# Fitting a minibinder to a GspE N-terminal domain

The binder covers a largely helical surface where hydrophobic side chains lie among charged and polar ones. That surface belongs to a Spirochaetota protein containing a type II secretion system GspE N-terminal domain.

Target sequence: MGSTAKPTERIGEFLVRIGALTSVQADEVLAAQRKQPGKLFGELAIELGFINDEAVNRYLEAKDKGENLNNG

Starting binder, 89 residues: SSKRKIARMLIRESRRIRRLTKSPSHRRILTRIIRLVKKNVNTMSEEEFFEFARDIIAILIFLATGKGAKGKEAAELAAALAALLKKLQ

Modelled complex:
Amino acid sequence: MGSTAKPTERIGEFLVRIGALTSVQADEVLAAQRKQPGKLFGELAIELGFINDEAVNRYLEAKDKGENLNNG
Amino acid sequence: SSKRKIARMLIRESRRIRRLTKSPSHRRILTRIIRLVKKNVNTMSEEEFFEFARDIIAILIFLATGKGAKGKEAAELAAALAALLKKLQ
């Protein structure tokens, strides 16, 4: 129901949830991807300056910690 | 199992990017990815690990196309990872 982490969560939604990407930024990446369908979401987010090393580290920390919970 | 095959592939590609990158920060990230993949292949269900693997592939594409790992080989690796990501969807 809510916006909490799920096994099926896509990386864009995850990045928004942990604060590495705003929902507006995610929409901008999706719009850019429609104009450049050969580029990936993450690649475009980097080109737009939205993703950085710190965001990746936060994702990895969350996935390390998140394994302690069954989200079923 | 298919989890173990995917994990081995993720570790291999992470090591390749780590050798290609000139970014110390990216090398540390890739080392963490390798350790996390080894841990999670044993603790996650097959479905959970598949979704985690998709996220890792996207991150590897980011690292392969970042400023630290530029060049023709890195671009070819990123393209191969992108094709793999589409197959896993």

Nothing here is measured in a lab: all structures are modelled, and each effect is judged by a predicted interface score. Every mutation is in the binder, and each mutant is compared with the parent sequence, the best design so far.

## Helix 3 and its neighbours

What follows from mutating arginine 54 to alanine and isoleucine 56 to arginine? Arg54 sits near the like charge of target Arg10, and Ile56 grazes target Tyr59 and Leu60. The mutant is far inferior by the score. No reliable complex emerges, though a charge at the hydrophobic position 56 is a plausible cause.

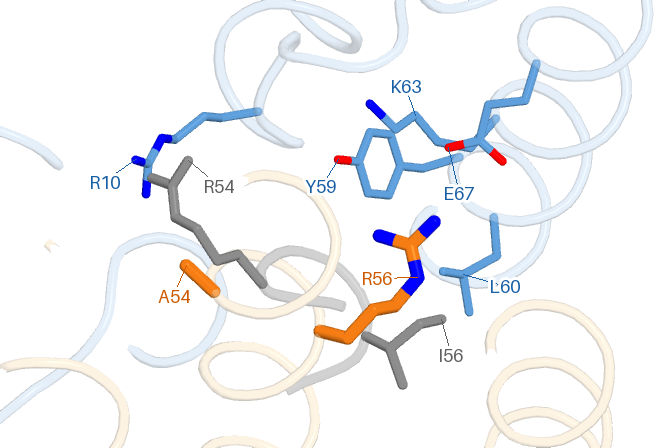
Arginine 54 to alanine and isoleucine 56 to arginine near target Arg10, Tyr59 and Leu60, with old side chains gray, new ones orange and target residues blue. Only one of the repeated predictions is pictured each time, with dashes for its possible hydrogen bonds; the description keeps to bonds found in a majority of the models.

What about lysine 39 to glutamine, in helix 2, with arginine 54 to isoleucine? Lys39 forms a salt bridge with target Asp64 and rests against Glu67. Predicted binding is about the same. Gln39 only brushes Asp64, Ile54 meets target Leu40, and binder Asp55 pairs with target Arg10, so gains may offset losses.

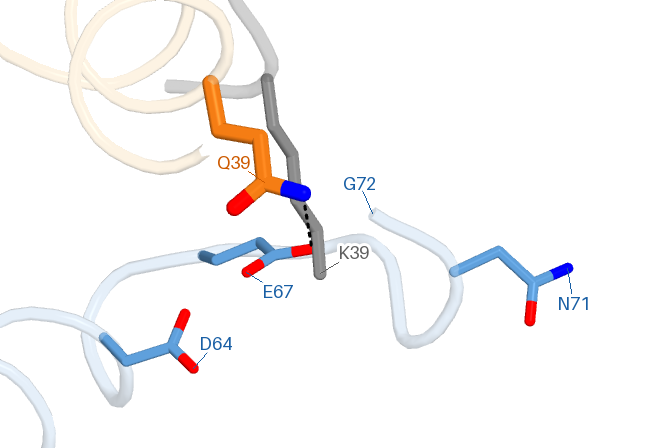
Lysine 39 to glutamine beside target Asp64 and Glu67.

How does alanine 58 to isoleucine fare, where the small methyl group touches target Ile11? The modelled interface improves, and this mutant becomes the parent sequence. The binder shifts, Ile58 reaches target Leu40, Gly42 and Ile46, and binder Asp55 hydrogen-bonds to the Ile11 backbone. The larger side chain probably fills hydrophobic space that alanine leaves open.

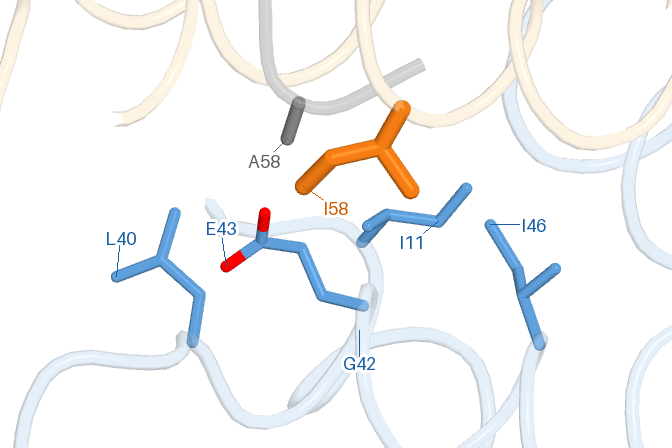
Alanine 58 to isoleucine among target Ile11, Leu40, Gly42 and Ile46.

And phenylalanine 62 to tyrosine, whose original ring lies against target Ile46, Ile51, Asn52 and Val56? The prediction is essentially unchanged. Tyrosine keeps those contacts and hydrogen-bonds to the backbone and side chain of target Asp53. However, the binder shifts and Ile58 leaves target Leu40, perhaps cancelling the gain.

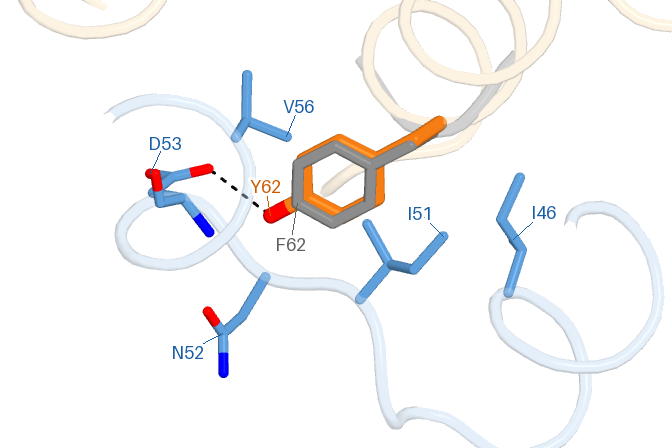
Phenylalanine 62 to tyrosine beside target Ile46, Val56 and Asp53.

Suppose we mutate isoleucine 33 to phenylalanine, phenylalanine 52 to tryptophan, isoleucine 56 to phenylalanine and leucine 85 to proline? Ile33 contacts target Leu60, which Ile56 skims, while Phe52 meets target Lys63 and Leu85 meets target Glu43. Predicted binding is much weaker, with no trustworthy binding arrangement. Bulkier rings could crowd the interface, and proline could disrupt helix 4.

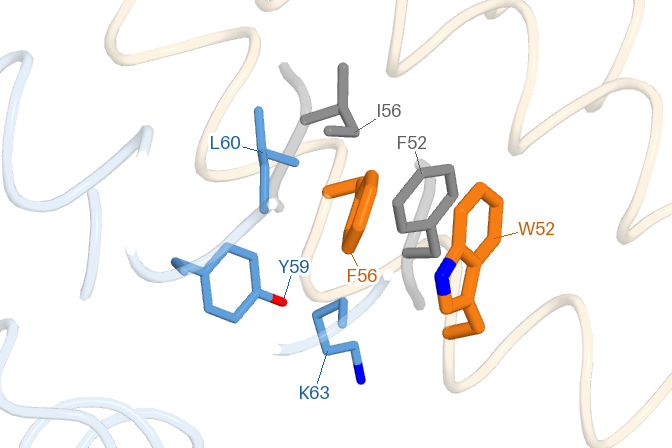
Phenylalanine 52 to tryptophan and isoleucine 56 to phenylalanine near target Tyr59, Leu60 and Lys63.

## The surface around target Val56 and Asp53

What if isoleucine 29 to alanine, lysine 39 to leucine and isoleucine 59 to serine accompany phenylalanine 62 to tyrosine? Ile29 covers target Asp53, Val56 and Asn57; Ile59 covers target Ile11, Val56 and Tyr59; Lys39 pairs with target Asp64. The mutant comes out behind in the prediction. Ala29 and Ser59 scarcely reach the target, and Leu39 trades the salt bridge for contact with Glu67. Since Tyr62 alone is neutral, lost packing is a likely cause.

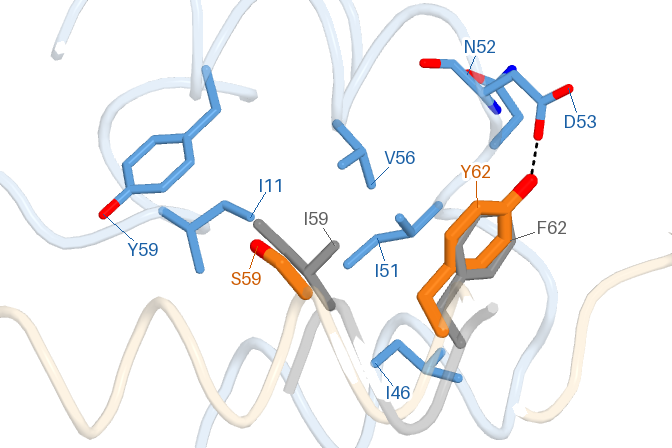
Phenylalanine 62 to tyrosine and isoleucine 59 to serine around target Asp53, Val56 and Tyr59.

What comes of histidine 26 to glutamine, phenylalanine 52 to isoleucine, isoleucine 58 to histidine and phenylalanine 62 to histidine? His26 hydrogen-bonds to target Asp53, Phe52 leans on target Lys63, and Ile58 and Phe62 flank target Ile46. The modelled interface deteriorates. Gln26 hardly reaches Asp53, Ile52 and His58 make no lasting contact, and His62 retains only Ile46. Polar rings may suit this hydrophobic patch poorly.

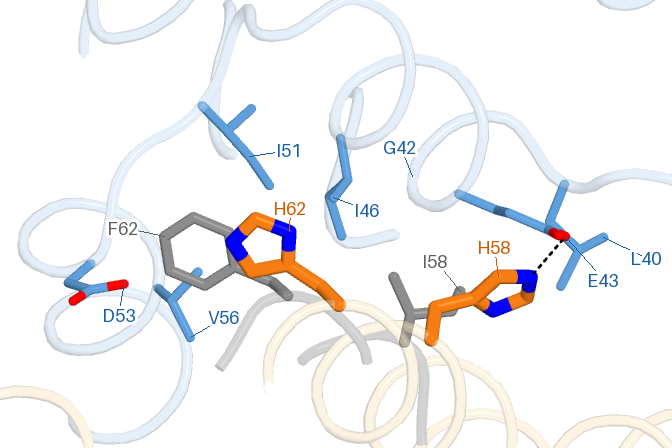
Phenylalanine 62 to histidine and isoleucine 58 to histidine near target Leu40, Ile46 and Val56.

Does it matter if we mutate only histidine 26 to lysine, replacing that hydrogen-bond partner of target Asp53? The mutant is level with the parent sequence by the score. Lys26 lies against Asp53 and forms a salt bridge, which may be worth little more than the bond it replaces.

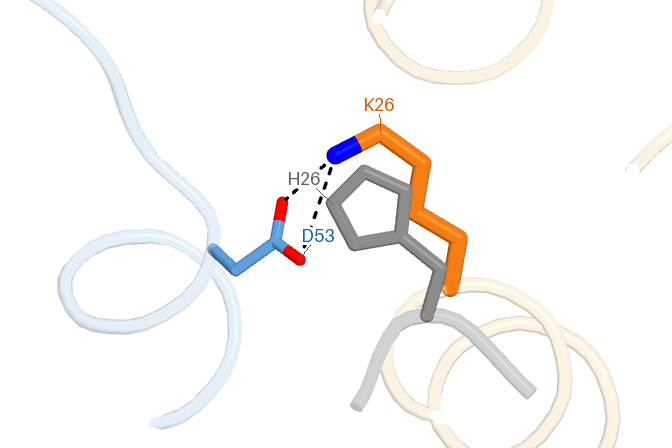
Histidine 26 to lysine beside target Asp53.

What happens when histidine 26 to lysine joins phenylalanine 62 to tyrosine, changing both the Asp53 partner and the ring over target Val56? Predicted binding is stronger, and both mutations enter the parent sequence. Lys26 and Tyr62 each engage Asp53, and this time binder Ile58 keeps target Leu40. Neither helps alone, which suggests that they cooperate in holding the aspartate.

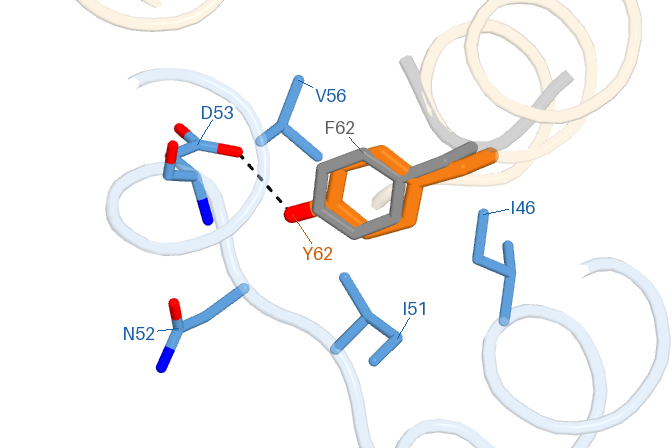
Phenylalanine 62 to tyrosine with target Ile46, Asp53 and Val56.

How about lysine 26 to isoleucine with arginine 32 to isoleucine? Lys26 pairs with target Asp53, while Arg32 hydrogen-bonds to target Asn57 and lies on Leu60. The pair is predicted to diminish binding. Ile32 touches target Leu60 and Asp64, but Ile26 loses contact, and binder Ser25 and Ile29 also release Asp53. New contacts elsewhere apparently cannot replace that polar cluster.

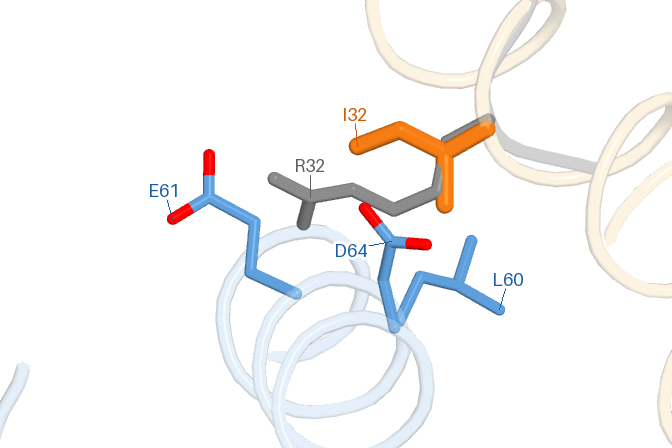
Arginine 32 to isoleucine near target Leu60, Glu61 and Asp64, with the old binder overlaid on the new pose.

## The rim and the hydrophobic patch beside it

Where do asparagine 40 to serine and arginine 54 to glutamine take us? Asn40 skims target Lys63, and Arg54 still faces target Arg10. This mutant is superior by the score and becomes the parent sequence. Ser40 hydrogen-bonds to target Glu67, and Gln54 to Arg10. Turning repulsion into a hydrogen bond plausibly helps, although the mutations cannot be credited separately.

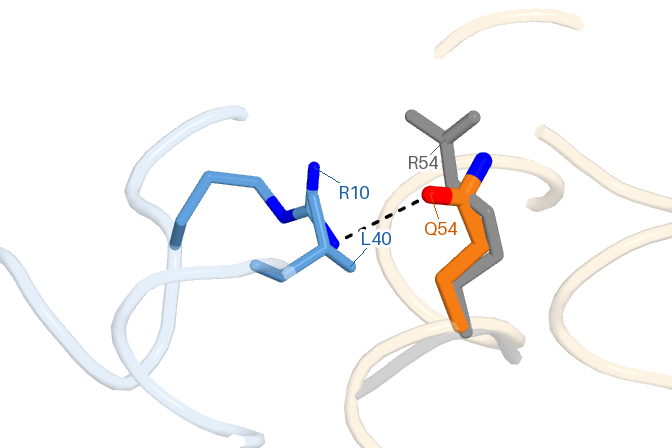
Arginine 54 to glutamine near target Arg10 and Leu40.

What of serine 25 to histidine, glutamate 48 to methionine, glutamate 51 to glutamine and lysine 86 to arginine? Ser25 bonds to target Asp53, Glu48 contacts target Pro7, Glu51 grazes target Thr8 and Arg10, and Lys86 bonds to the target Gly38 backbone. Predicted binding holds steady. His25 rests on Asp53, Arg86 pairs with target Glu43, and the other two keep their contacts, suggesting roughly even exchanges.

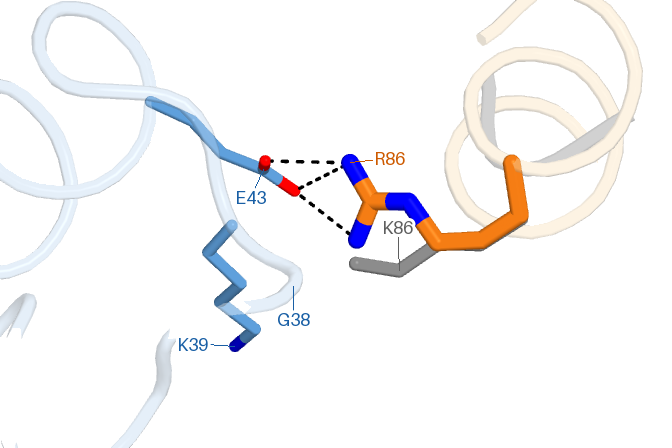
Lysine 86 to arginine near target Gly38 and Glu43.

What do methionine 44 to lysine and tyrosine 62 to arginine do? Met44, in a loop, lies against target Glu67, while Tyr62 covers the hydrophobic patch and bonds to Asp53. The mutant falls behind in the prediction. Lys44 pairs with Glu67 but approaches the positive target Lys63. Arg62 pairs with Asp53 but gives up packing on target Ile51 and Val56. The salt bridges seemingly do not repay these costs.

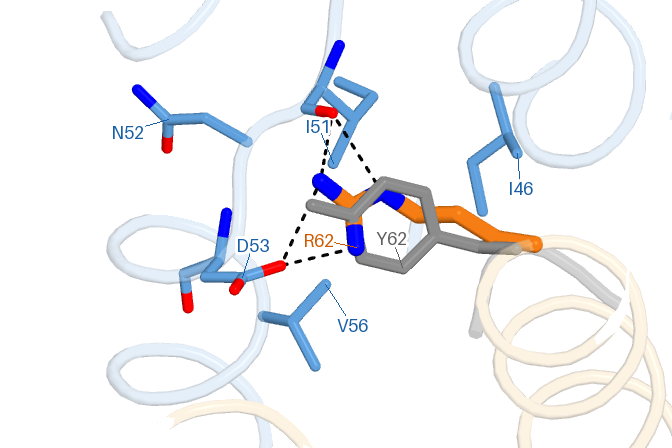
Tyrosine 62 to arginine among target Ile51, Asp53 and Val56.

What if we combine serine 14 to alanine, arginine 32 to lysine, isoleucine 58 to leucine and lysine 86 to alanine? Ser14 has no regular target partner, Arg32 meets target Asn57 and Leu60, Ile58 spans target Leu40, Gly42, Glu43 and Ile46, and Lys86 bonds to target Gly38. Predicted binding is weaker. Lys32 keeps Asn57 and pairs with target Glu61, but Leu58 retains only Glu43, and neither alanine engages the target. Isoleucine's shape may matter, though it is not tested alone here.

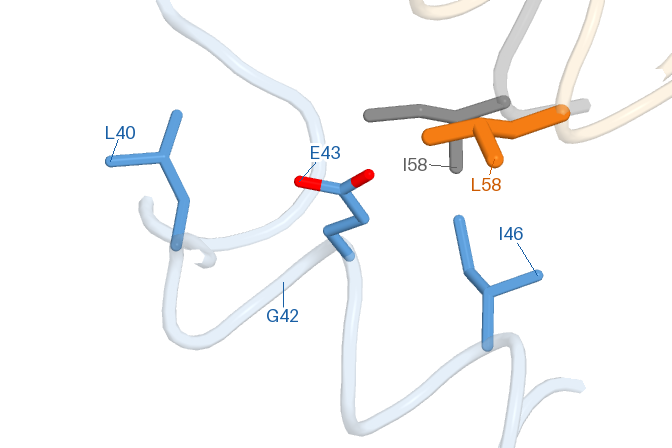
Isoleucine 58 to leucine near target Leu40, Gly42, Glu43 and Ile46.

## Along helix 2

How does the model treat isoleucine 29 to phenylalanine with lysine 39 to glutamine? Ile29 sits on target Asp53, Val56 and Asn57, and Lys39 bonds to target Asp64 and Asn68. The modelled interface deteriorates sharply. Phe29 adds target Leu60, but Gln39 disengages, and binder Ser25 and Asp55 lose hydrogen bonds. An earlier mutant tolerates Gln39, so the bulky ring is the likelier cause, though this remains uncertain.

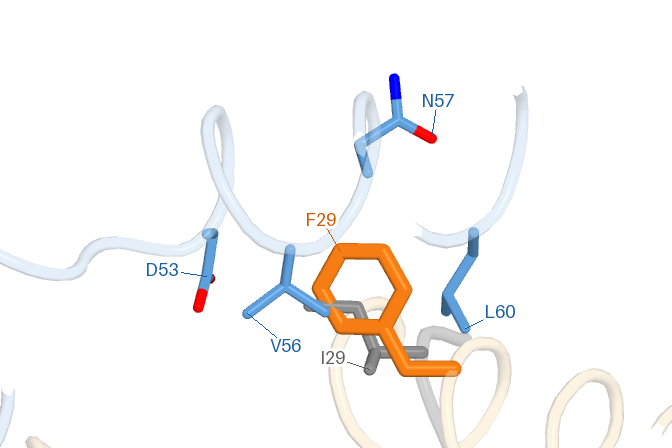
Isoleucine 29 to phenylalanine against target Asp53, Val56, Asn57 and Leu60.

And leucine 36 to lysine with methionine 44 to tyrosine? Leu36 contacts target Leu60 and Asp64, and Met44 contacts target Glu67. The score barely moves. Lys36 pairs with Asp64 and Glu67, and Tyr44 adds target Pro7. Losing the Leu60 contact and the bond from binder Gln54 to Arg10 may balance these gains.

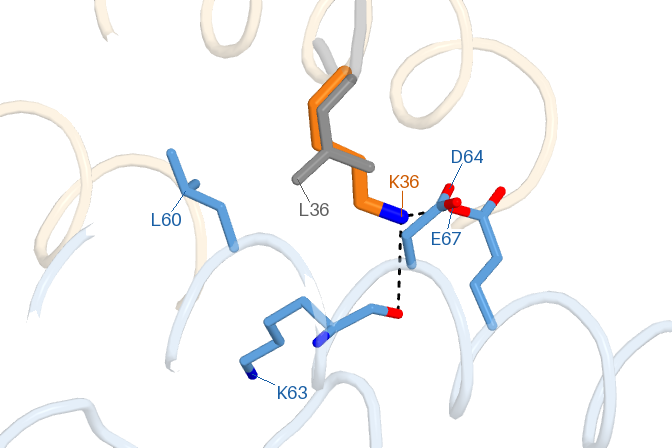
Leucine 36 to lysine among target Leu60, Lys63, Asp64 and Glu67.

What results from leucine 30 to alanine, arginine 32 to lysine, isoleucine 33 to valine and glutamate 51 to leucine? Leu30 has no stable target contact, Arg32 bonds to target Asn57 and shares Leu60 with Ile33, and Glu51 brushes target Thr8 and Arg10. The set is predicted to boost binding, and all four are kept. Lys32 retains Asn57, Val33 retains Leu60, Leu51 settles against Thr8 and Arg10, and binder Ile59 gains Leu60. Smaller side chains may let the helices sit closer, but no single mutation can claim the gain.

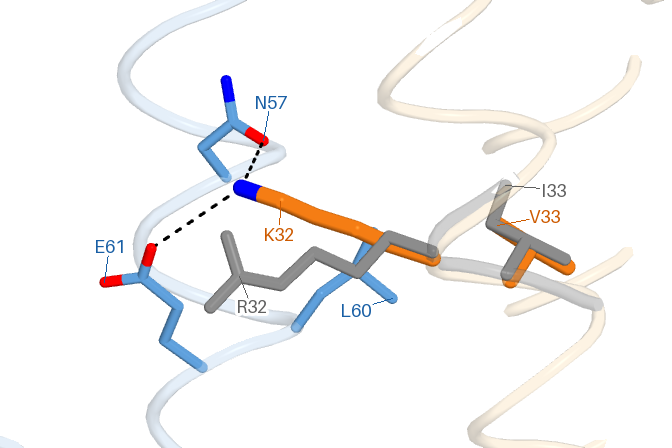
Arginine 32 to lysine and isoleucine 33 to valine near target Asn57, Leu60 and Glu61.

## What the target asks of a binder

That mutant is the best overall, far superior to the start by the score, and its interface is modelled with confidence.

Final binder: SSKRKIARMLIRESRRIRRLTKSPSKRRIATKVIRLVKKSVNTMSEEEFFLFAQDIIIILIYLATGKGAKGKEAAELAAALAALLKKLQ

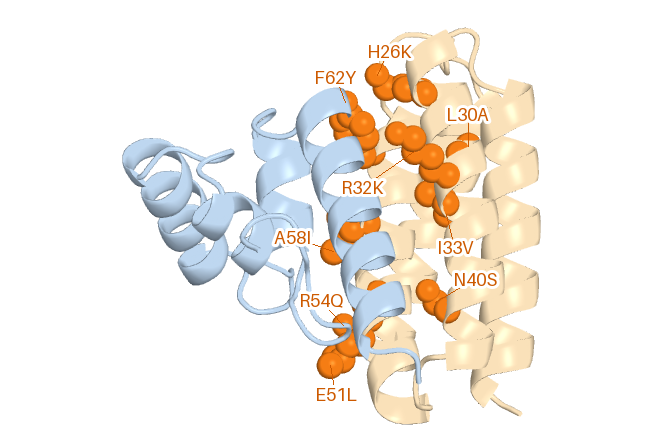
The whole final complex, with the target pale blue, the binder pale orange and side chains that differ from the start as orange spheres.

The predictions favor a closely fitted hydrophobic centre. Binder Ile58 has the clearest support, lying against target Leu40, Gly42 and Ile46. Binder Ile29, Val33 and Ile59 cover target Val56 and Leu60 with branched aliphatic side chains.

Around that centre, they favor matched polar partners. Binder Tyr62 and Lys26 work together at target Asp53, with the ring preserving hydrophobic packing. The best design also offers a neutral Gln54 and an acidic Asp55 to target Arg10, and Ser40 to target Glu67.

The changes to avoid, all inferred from combined mutations, are shrinking binder positions 29 and 59, placing bulky groups at 29 or 56, replacing Ile58 with histidine or leucine, and putting histidine or arginine at 62. An added salt bridge does not by itself ensure stronger predicted binding, particularly when packing is lost to make it.